# Designing a minibinder against a bacterial hemerythrin-like protein

The target is a bacterial hemerythrin-like domain-containing protein.

Target sequence: MIPLFQALPGARNESFSVNVSEIDRQHQKLIALYNGLHEAMSQGKGNEVLERVFDELLDYTKTHFKTEERYFHAINYAGTNGHIMEHEAFVKKLSELSEKFHAGKAFLTVETLAFMRNWLNEHIKGTDKQYTRCFNEHGIY

Starting minibinder: MTDEEIREMIGILFPQVQSLLKKGMSQEEIIENLKETLRDLGEDEDIVERFASLMNEAIDEYLAQ

The predicted pose of the binder on its target:
């Protein structure tokens, strides 16, 4: 609970890196989005920016997941199926948050920050790092 | 989670709470929405109730000013 009320380290923090430039740049956009929403919440403006946050999260699914899955198929990455399942769970959760937003839920900013922080910590710092060695061995940096 | 940690989080949330009050949401509605959000995040019911209690205190103090 307490970590989601704290800003994340700056976008250049190496703990988020998977040593693939295109992917790291896409992750850095997500970190900046999290910190922007956190700042808006602290100013009482979280609900005002949520629609734009959801639009940017949707764009993230279209760009970032497509980038990773393209690389997965190019090198026949063994973890592909498990990784795609996590991508599918993200899309499902994003749809649920969007429905709650349109239903007028009062503290949706808190739920959205929790969702993004969990994704950053479990998927980006965890699951995504599992492919670093394989990608780099196939020349993907 | 301690009361001190909960109060810290309430401080971070309070600008949102002030905005909801200004838009006409009642204190009761705000507290019920907060509880529902905390439950959706997986918090134990004792933490949910303690959070709600401390938020009620913060709102009471704010409205008394």

All structures and outcomes here are computational predictions rather than measurements.

## Helix 1 and the Phe107 loop

The first variant, P15F/Q16D, changes two neighbors in the binder's first helix. Pro15 rests against the target's Ser42 and Gln43, while Gln16 touches Met41 and Gly44 and hydrogen-bonds to the backbone of Gly46. The model rates this variant less likely to bind than the starting design. Phe15 lies against the target's Gln43 and Gly44, but Asp16 only grazes the surface. Losing glutamine's reach and hydrogen bond may be the cost, though either mutation could be responsible.

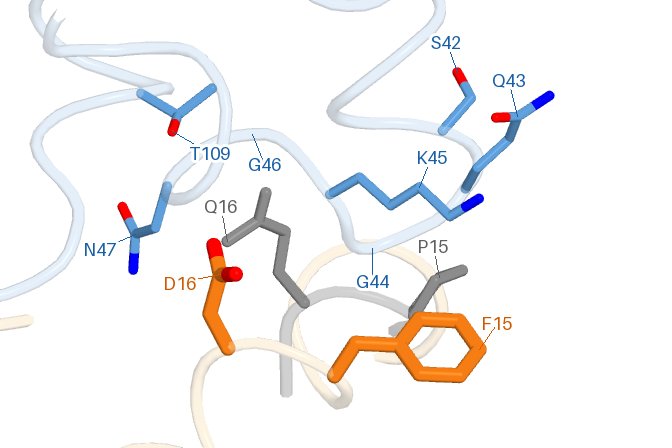
P15F/Q16D beside target residues Ser42 to Asn47 and Thr109, with old side chains in gray, new ones in orange and the target in blue. In every panel, a dashed line is a polar contact in that particular model; the text follows the consensus of the predictions, so the two can differ.

M9Q/I12L also begins from the starting design, where Met9 and Ile12 both touch the target's Phe5, and Met9 also meets Ile2. The predicted chance of binding falls. Leu12 keeps the Phe5 contact and Gln9 hydrogen-bonds to the target backbone at Leu4 and Phe5. However, the binder's Gln16 loses its hold on Met41, Gly44 and Gly46, which may outweigh the new bonds.

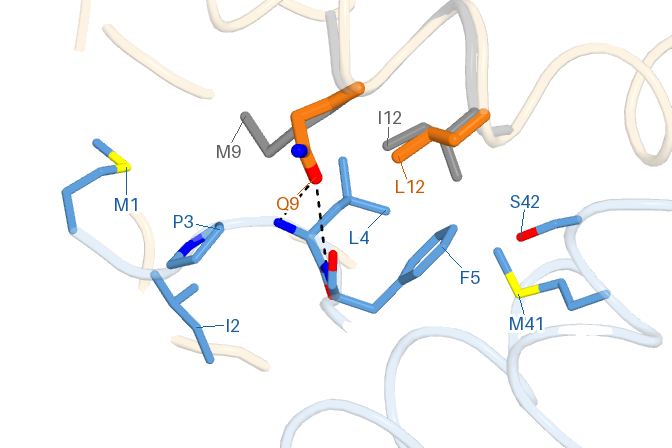
M9Q/I12L with the target's Met1 to Phe5, Met41 and Ser42.

P15G/N33T replaces Pro15, which sits on the target's Ser42 and Gln43, and helix 2's Asn33, which sits on Ala106 and Phe107. This pair is far more likely to bind, by the model, and becomes the parent for the next variants.

The binder settles into a different pose. Gly15 skims the target's Gly44 to Asn47, and Thr33 touches Lys105 as well as Ala106 and Phe107. Elsewhere, the binder's Ile12, Leu13 and Gln16 pick up the target's Val110, Thr109 and Asn47, respectively, while a few older contacts go. Removing the proline ring may let helix 1 approach more closely, but the gain cannot be assigned to either mutation alone.

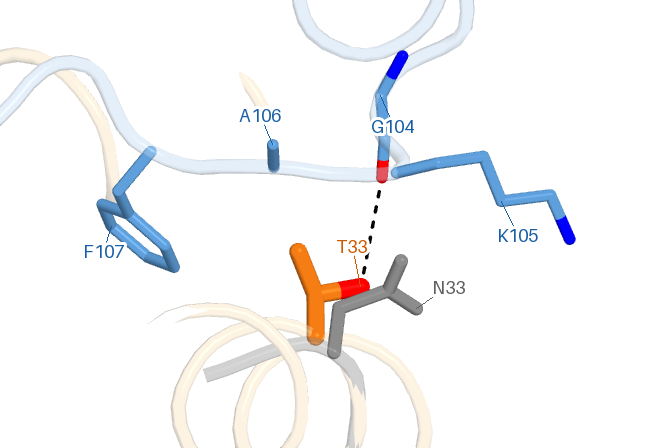
N33T beside the target's Gly104 to Phe107, with the old binder laid onto the new pose.

## The end of helix 2

In this parent, Leu41 lies against the target's Thr109 and Glu111. L41I swaps it for its isomer, and the model finds binding far less likely. It cannot place the variant with confidence, so there are no new contacts to interpret. Isoleucine branches at the beta carbon, right beside the backbone, which may crowd the helix or the target.

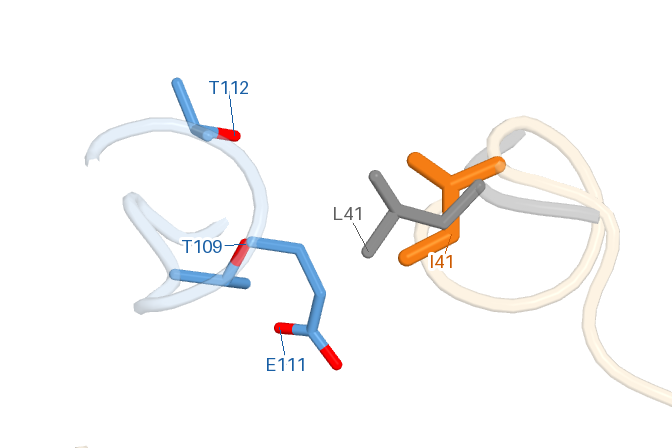
L41I laid onto the parent's pose, near the target's Thr109, Glu111 and Thr112.

One residue earlier, Asp40 forms a salt bridge with the target's Lys100. With D40L, the predicted likelihood of binding drops sharply. Leu40 makes no consistent contact with the target. Although similar in shape to aspartate, leucine has no charge to offer the lysine, so the missing ion pair is the likely cause.

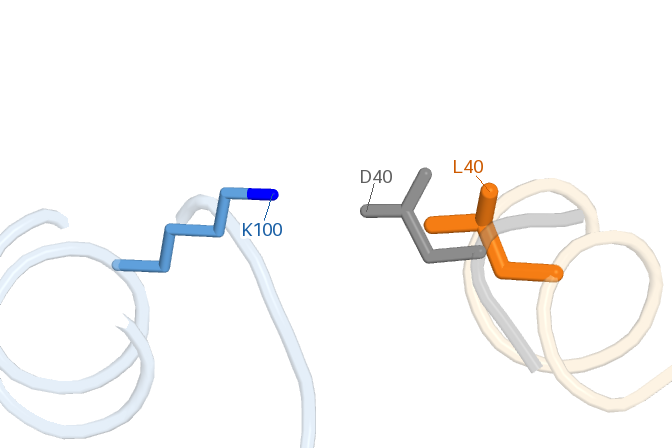
D40L and the target's Lys100.

L41V puts a smaller hydrophobic residue where Leu41 meets the target's Thr109 and Glu111. It comes out far less likely to bind than the parent in the model, with no reliable pose. Valine shares isoleucine's beta branch and favors helices less than leucine does, which suggests a common cause for the two results.

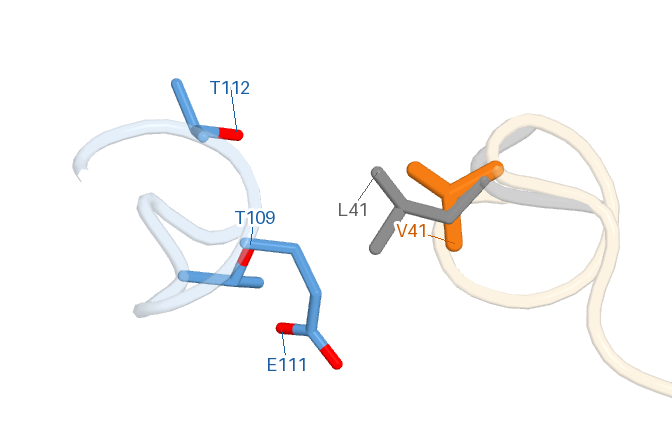
L41V superimposed on the parent's pose, with the target's Thr109, Glu111 and Thr112.

In the loop just past helix 2, the binder's Glu43 sits close to another negative charge, the target's Glu111. E43K reverses the binder's charge here. The model judges it more likely to bind, and it joins P15G/N33T in the new parent. Lys43 forms a salt bridge with Glu111, and the binder's Gln16 gains a contact with the target's Phe101. Turning repulsion into attraction probably explains the improvement.

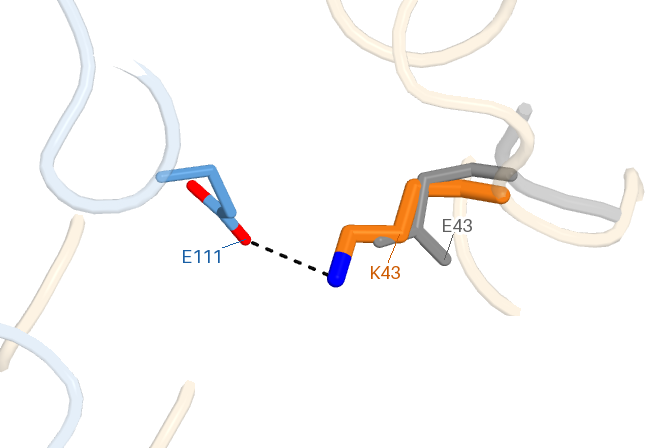
E43K next to the target's Glu111.

## Around the target's Gly44 to Glu48

K22R/I47V alters two binder residues with no consistent target contact, Lys22 in helix 1 and Ile47 in helix 3. The predicted chance of binding is essentially unchanged, and the parent stays. Val47 remains out of contact, while Arg22 forms a salt bridge with the target's Glu48 and the binder's Ser19 hydrogen-bonds to the same glutamate. The added bonds bring no net benefit, perhaps because water competes well for these polar groups.

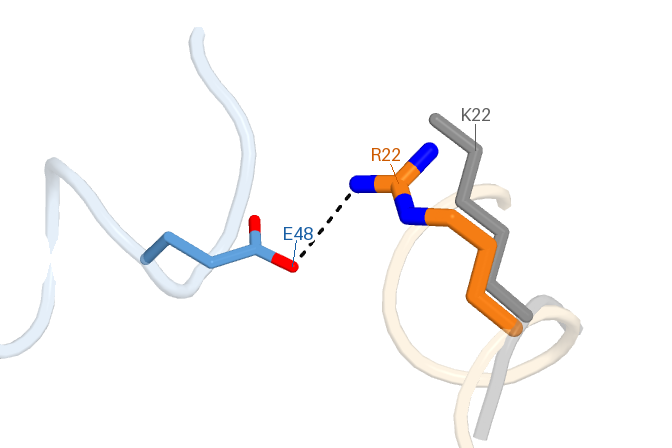
K22R and the target's Glu48.

Ser19 in the parent touches the target's Asn47 and hydrogen-bonds to its backbone. S19A removes the hydroxyl, leaving a design that the model considers less likely to bind. Ala19 still touches Asn47 but cannot make the hydrogen bond. That bond appears to be worth more than alanine's stronger preference for helices.

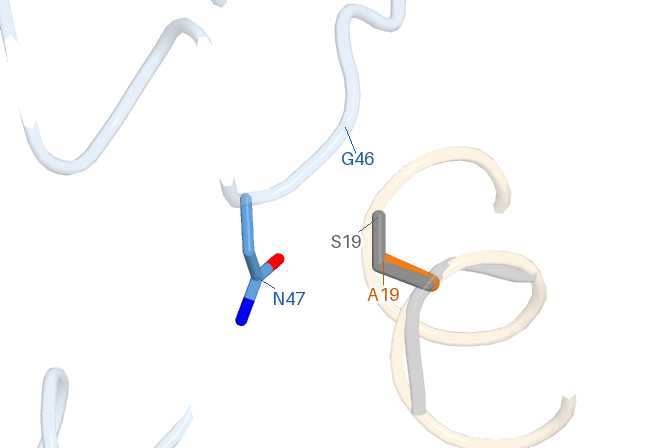
S19A beside the target's Gly46 and Asn47.

G15R adds a long, charged side chain where Gly15 brushes the target's Gly44 to Asn47. Binding becomes much less likely in the prediction. Arg15 lies against Gly44 and Lys45, and the binder's Met9 gains a contact with the target's Met1. The arginine probably takes up room that helix 1 needs to sit close, and its positive charge near Lys45 may add a penalty.

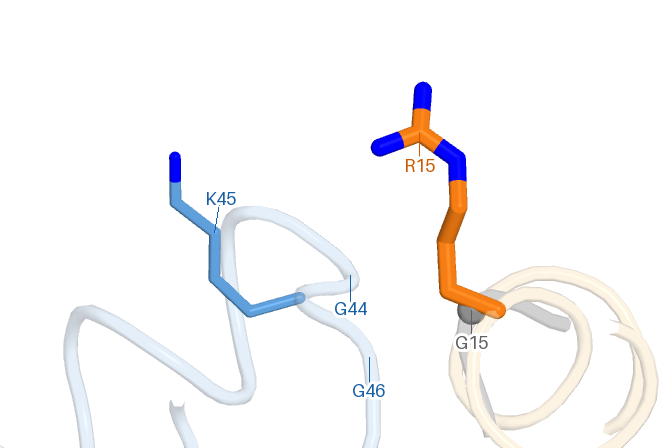
G15R with the target's Gly44, Lys45 and Gly46.

## Where both helices meet the target's loops

G15L/T37W enlarges a residue on each helix. Gly15 lightly touches the target's Gly44 to Asn47, and Thr37 both rests on Phe107 and hydrogen-bonds to its backbone. By the model, the variant is far less likely to bind, and its placement is uncertain. Leucine may crowd the first loop, and tryptophan replaces a hydroxyl with a bulky ring at the second. Either could be enough.

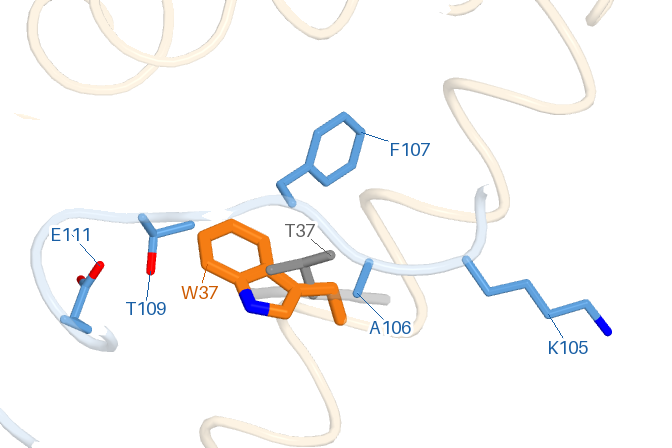
T37W among the target's Lys105, Ala106, Phe107, Thr109 and Glu111.

T37I is a subtler change to the threonine that contacts the target's Phe107 and bonds to its backbone. The modelled likelihood of binding falls steeply. Ile37 still touches Phe107, but the hydrogen bond is gone. Three more binder–target contacts disappear: Gln16 with Phe101, Thr33 with Lys105, and the Lys23 salt bridge with Glu51. New contacts from the binder's Glu8 and Gly15 do not compensate. Since isoleucine keeps threonine's beta branch, the hydroxyl seems to be what holds this region in register.

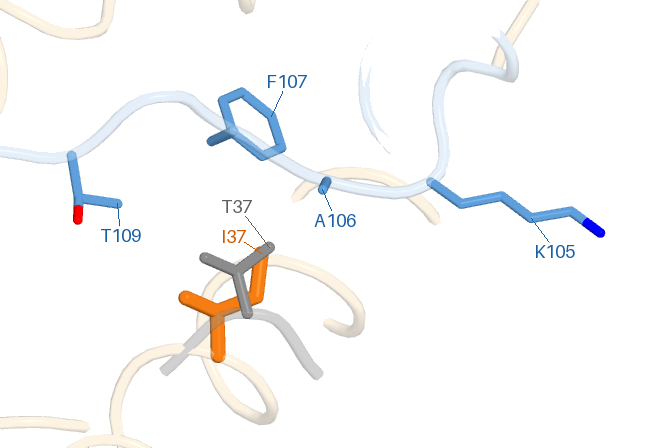
T37I near the target's Lys105, Ala106, Phe107 and Thr109.

By now the parent's Gln16 nestles among the target's Asn47, Leu50, Phe101, Phe107 and Leu108, and hydrogen-bonds to the backbone of Leu108. Q16I puts a hydrophobic residue into this largely hydrophobic pocket. The model makes binding far less likely and finds no dependable pose. Isoleucine is shorter and has no amide, so it would probably leave the Leu108 backbone without its partner.

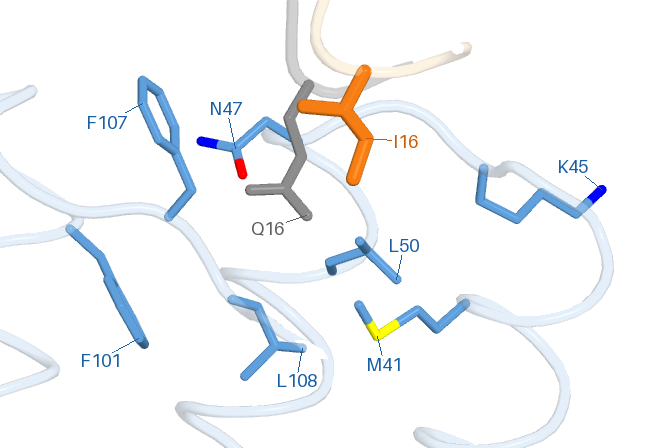
Q16I with the target's Met41, Lys45, Asn47, Leu50, Phe101, Phe107 and Leu108.

L41A trims Leu41, the neighbor of the target's Thr109 and Glu111, to a methyl group. This variant is about as likely to bind as the parent, according to the model, and is not carried forward. Ala41 touches only Glu111, and the binder's Gln16 loses its Phe101 contact. Leucine's bulk thus looks dispensable. Although the isoleucine and valine variants came before E43K, this result suggests that their trouble lay in beta branching rather than lost contact.

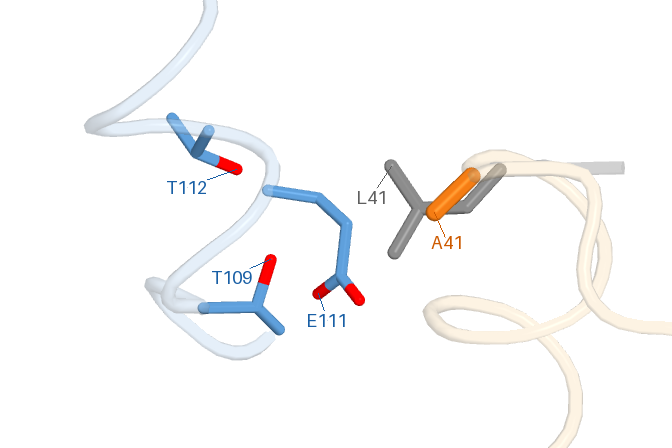
L41A alongside the target's Thr109, Glu111 and Thr112.

M9L/Q16M changes Met9, which only grazes the target's Val110, and Gln16, which fills the pocket and bonds to Leu108. The prediction is a much lower chance of binding, with no trustworthy pose. Methionine has roughly glutamine's reach but lacks its amide. That fits a need for the hydrogen bond at position 16, though M9L may also contribute.

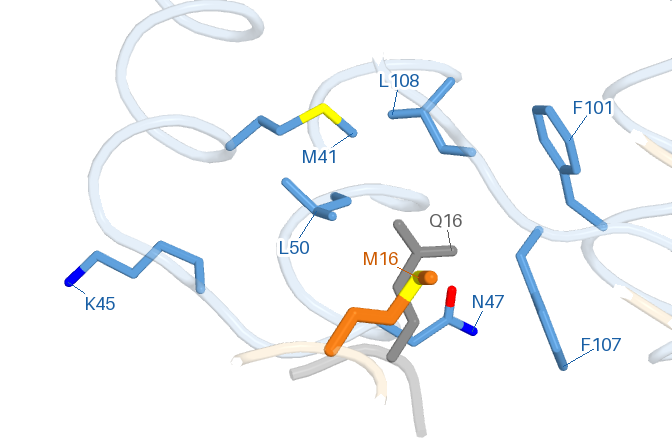
Q16M with the target's Met41, Lys45, Asn47, Leu50, Phe101, Phe107 and Leu108.

G15I/L34F replaces Gly15, beside the target's Gly44 to Asn47, and Leu34, which leans on Phe107. The model rates the pair far less likely to bind and cannot settle on a pose. Phe34 could crowd the target's aromatic ring, but it is not tested alone. Ile15 fits a wider pattern, since every variant that replaces this glycine with a large side chain fares much worse.

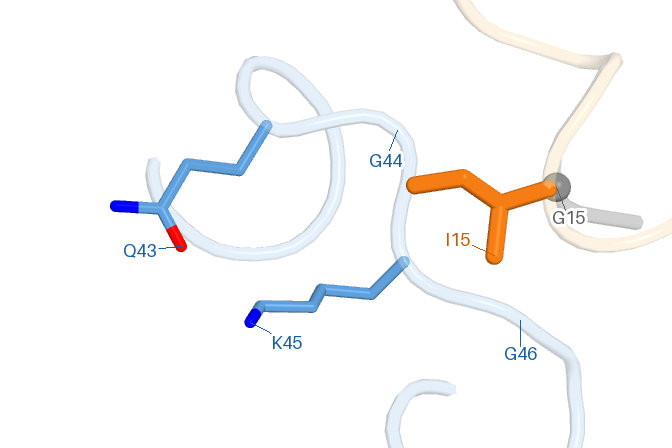
G15I laid onto the parent's pose, beside the target's Gln43 to Gly46.

## What this target wants from a binder

The best design is P15G/N33T/E43K. By the model, it is far more likely to bind than the starting design, and its interface is predicted with confidence.

Final sequence: MTDEEIREMIGILFGQVQSLLKKGMSQEEIIETLKETLRDLGKDEDIVERFASLMNEAIDEYLAQ

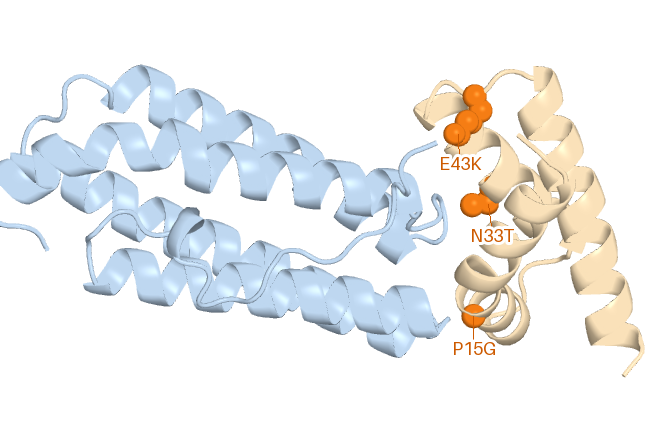
The final complex, with the target in pale blue, the binder in pale orange and the side chains that differ from the start as orange spheres.

The predictions favor two helices gathered around the target's Phe107. The binder's Leu13, Val17, Leu20, Thr33 and Leu34 surround it, while Ile12 covers the target's Phe5, Met41 and Val110. Most of these positions are not varied alone, so their roles are inferred from the structure.

Alongside this packing, the model favors polar side chains that reach the target's backbone: Gln16 to Leu108, Thr37 to Phe107 and Ser19 to Asn47. Nonpolar replacements lower the predicted chance of binding at all three, most sharply at 16 and 37.

Charges are best matched to their neighbors, with the binder's Asp40 facing Lys100 and Lys43 facing Glu111. Binder Lys23 also pairs with the target's Glu51, whereas an extra salt bridge to Glu48 brings no evident gain.

Finally, the predictions favor leaving room. Glycine suits binder position 15, where large side chains are best avoided. Position 41 accepts leucine or alanine, but the model disfavors beta-branched isoleucine and valine there.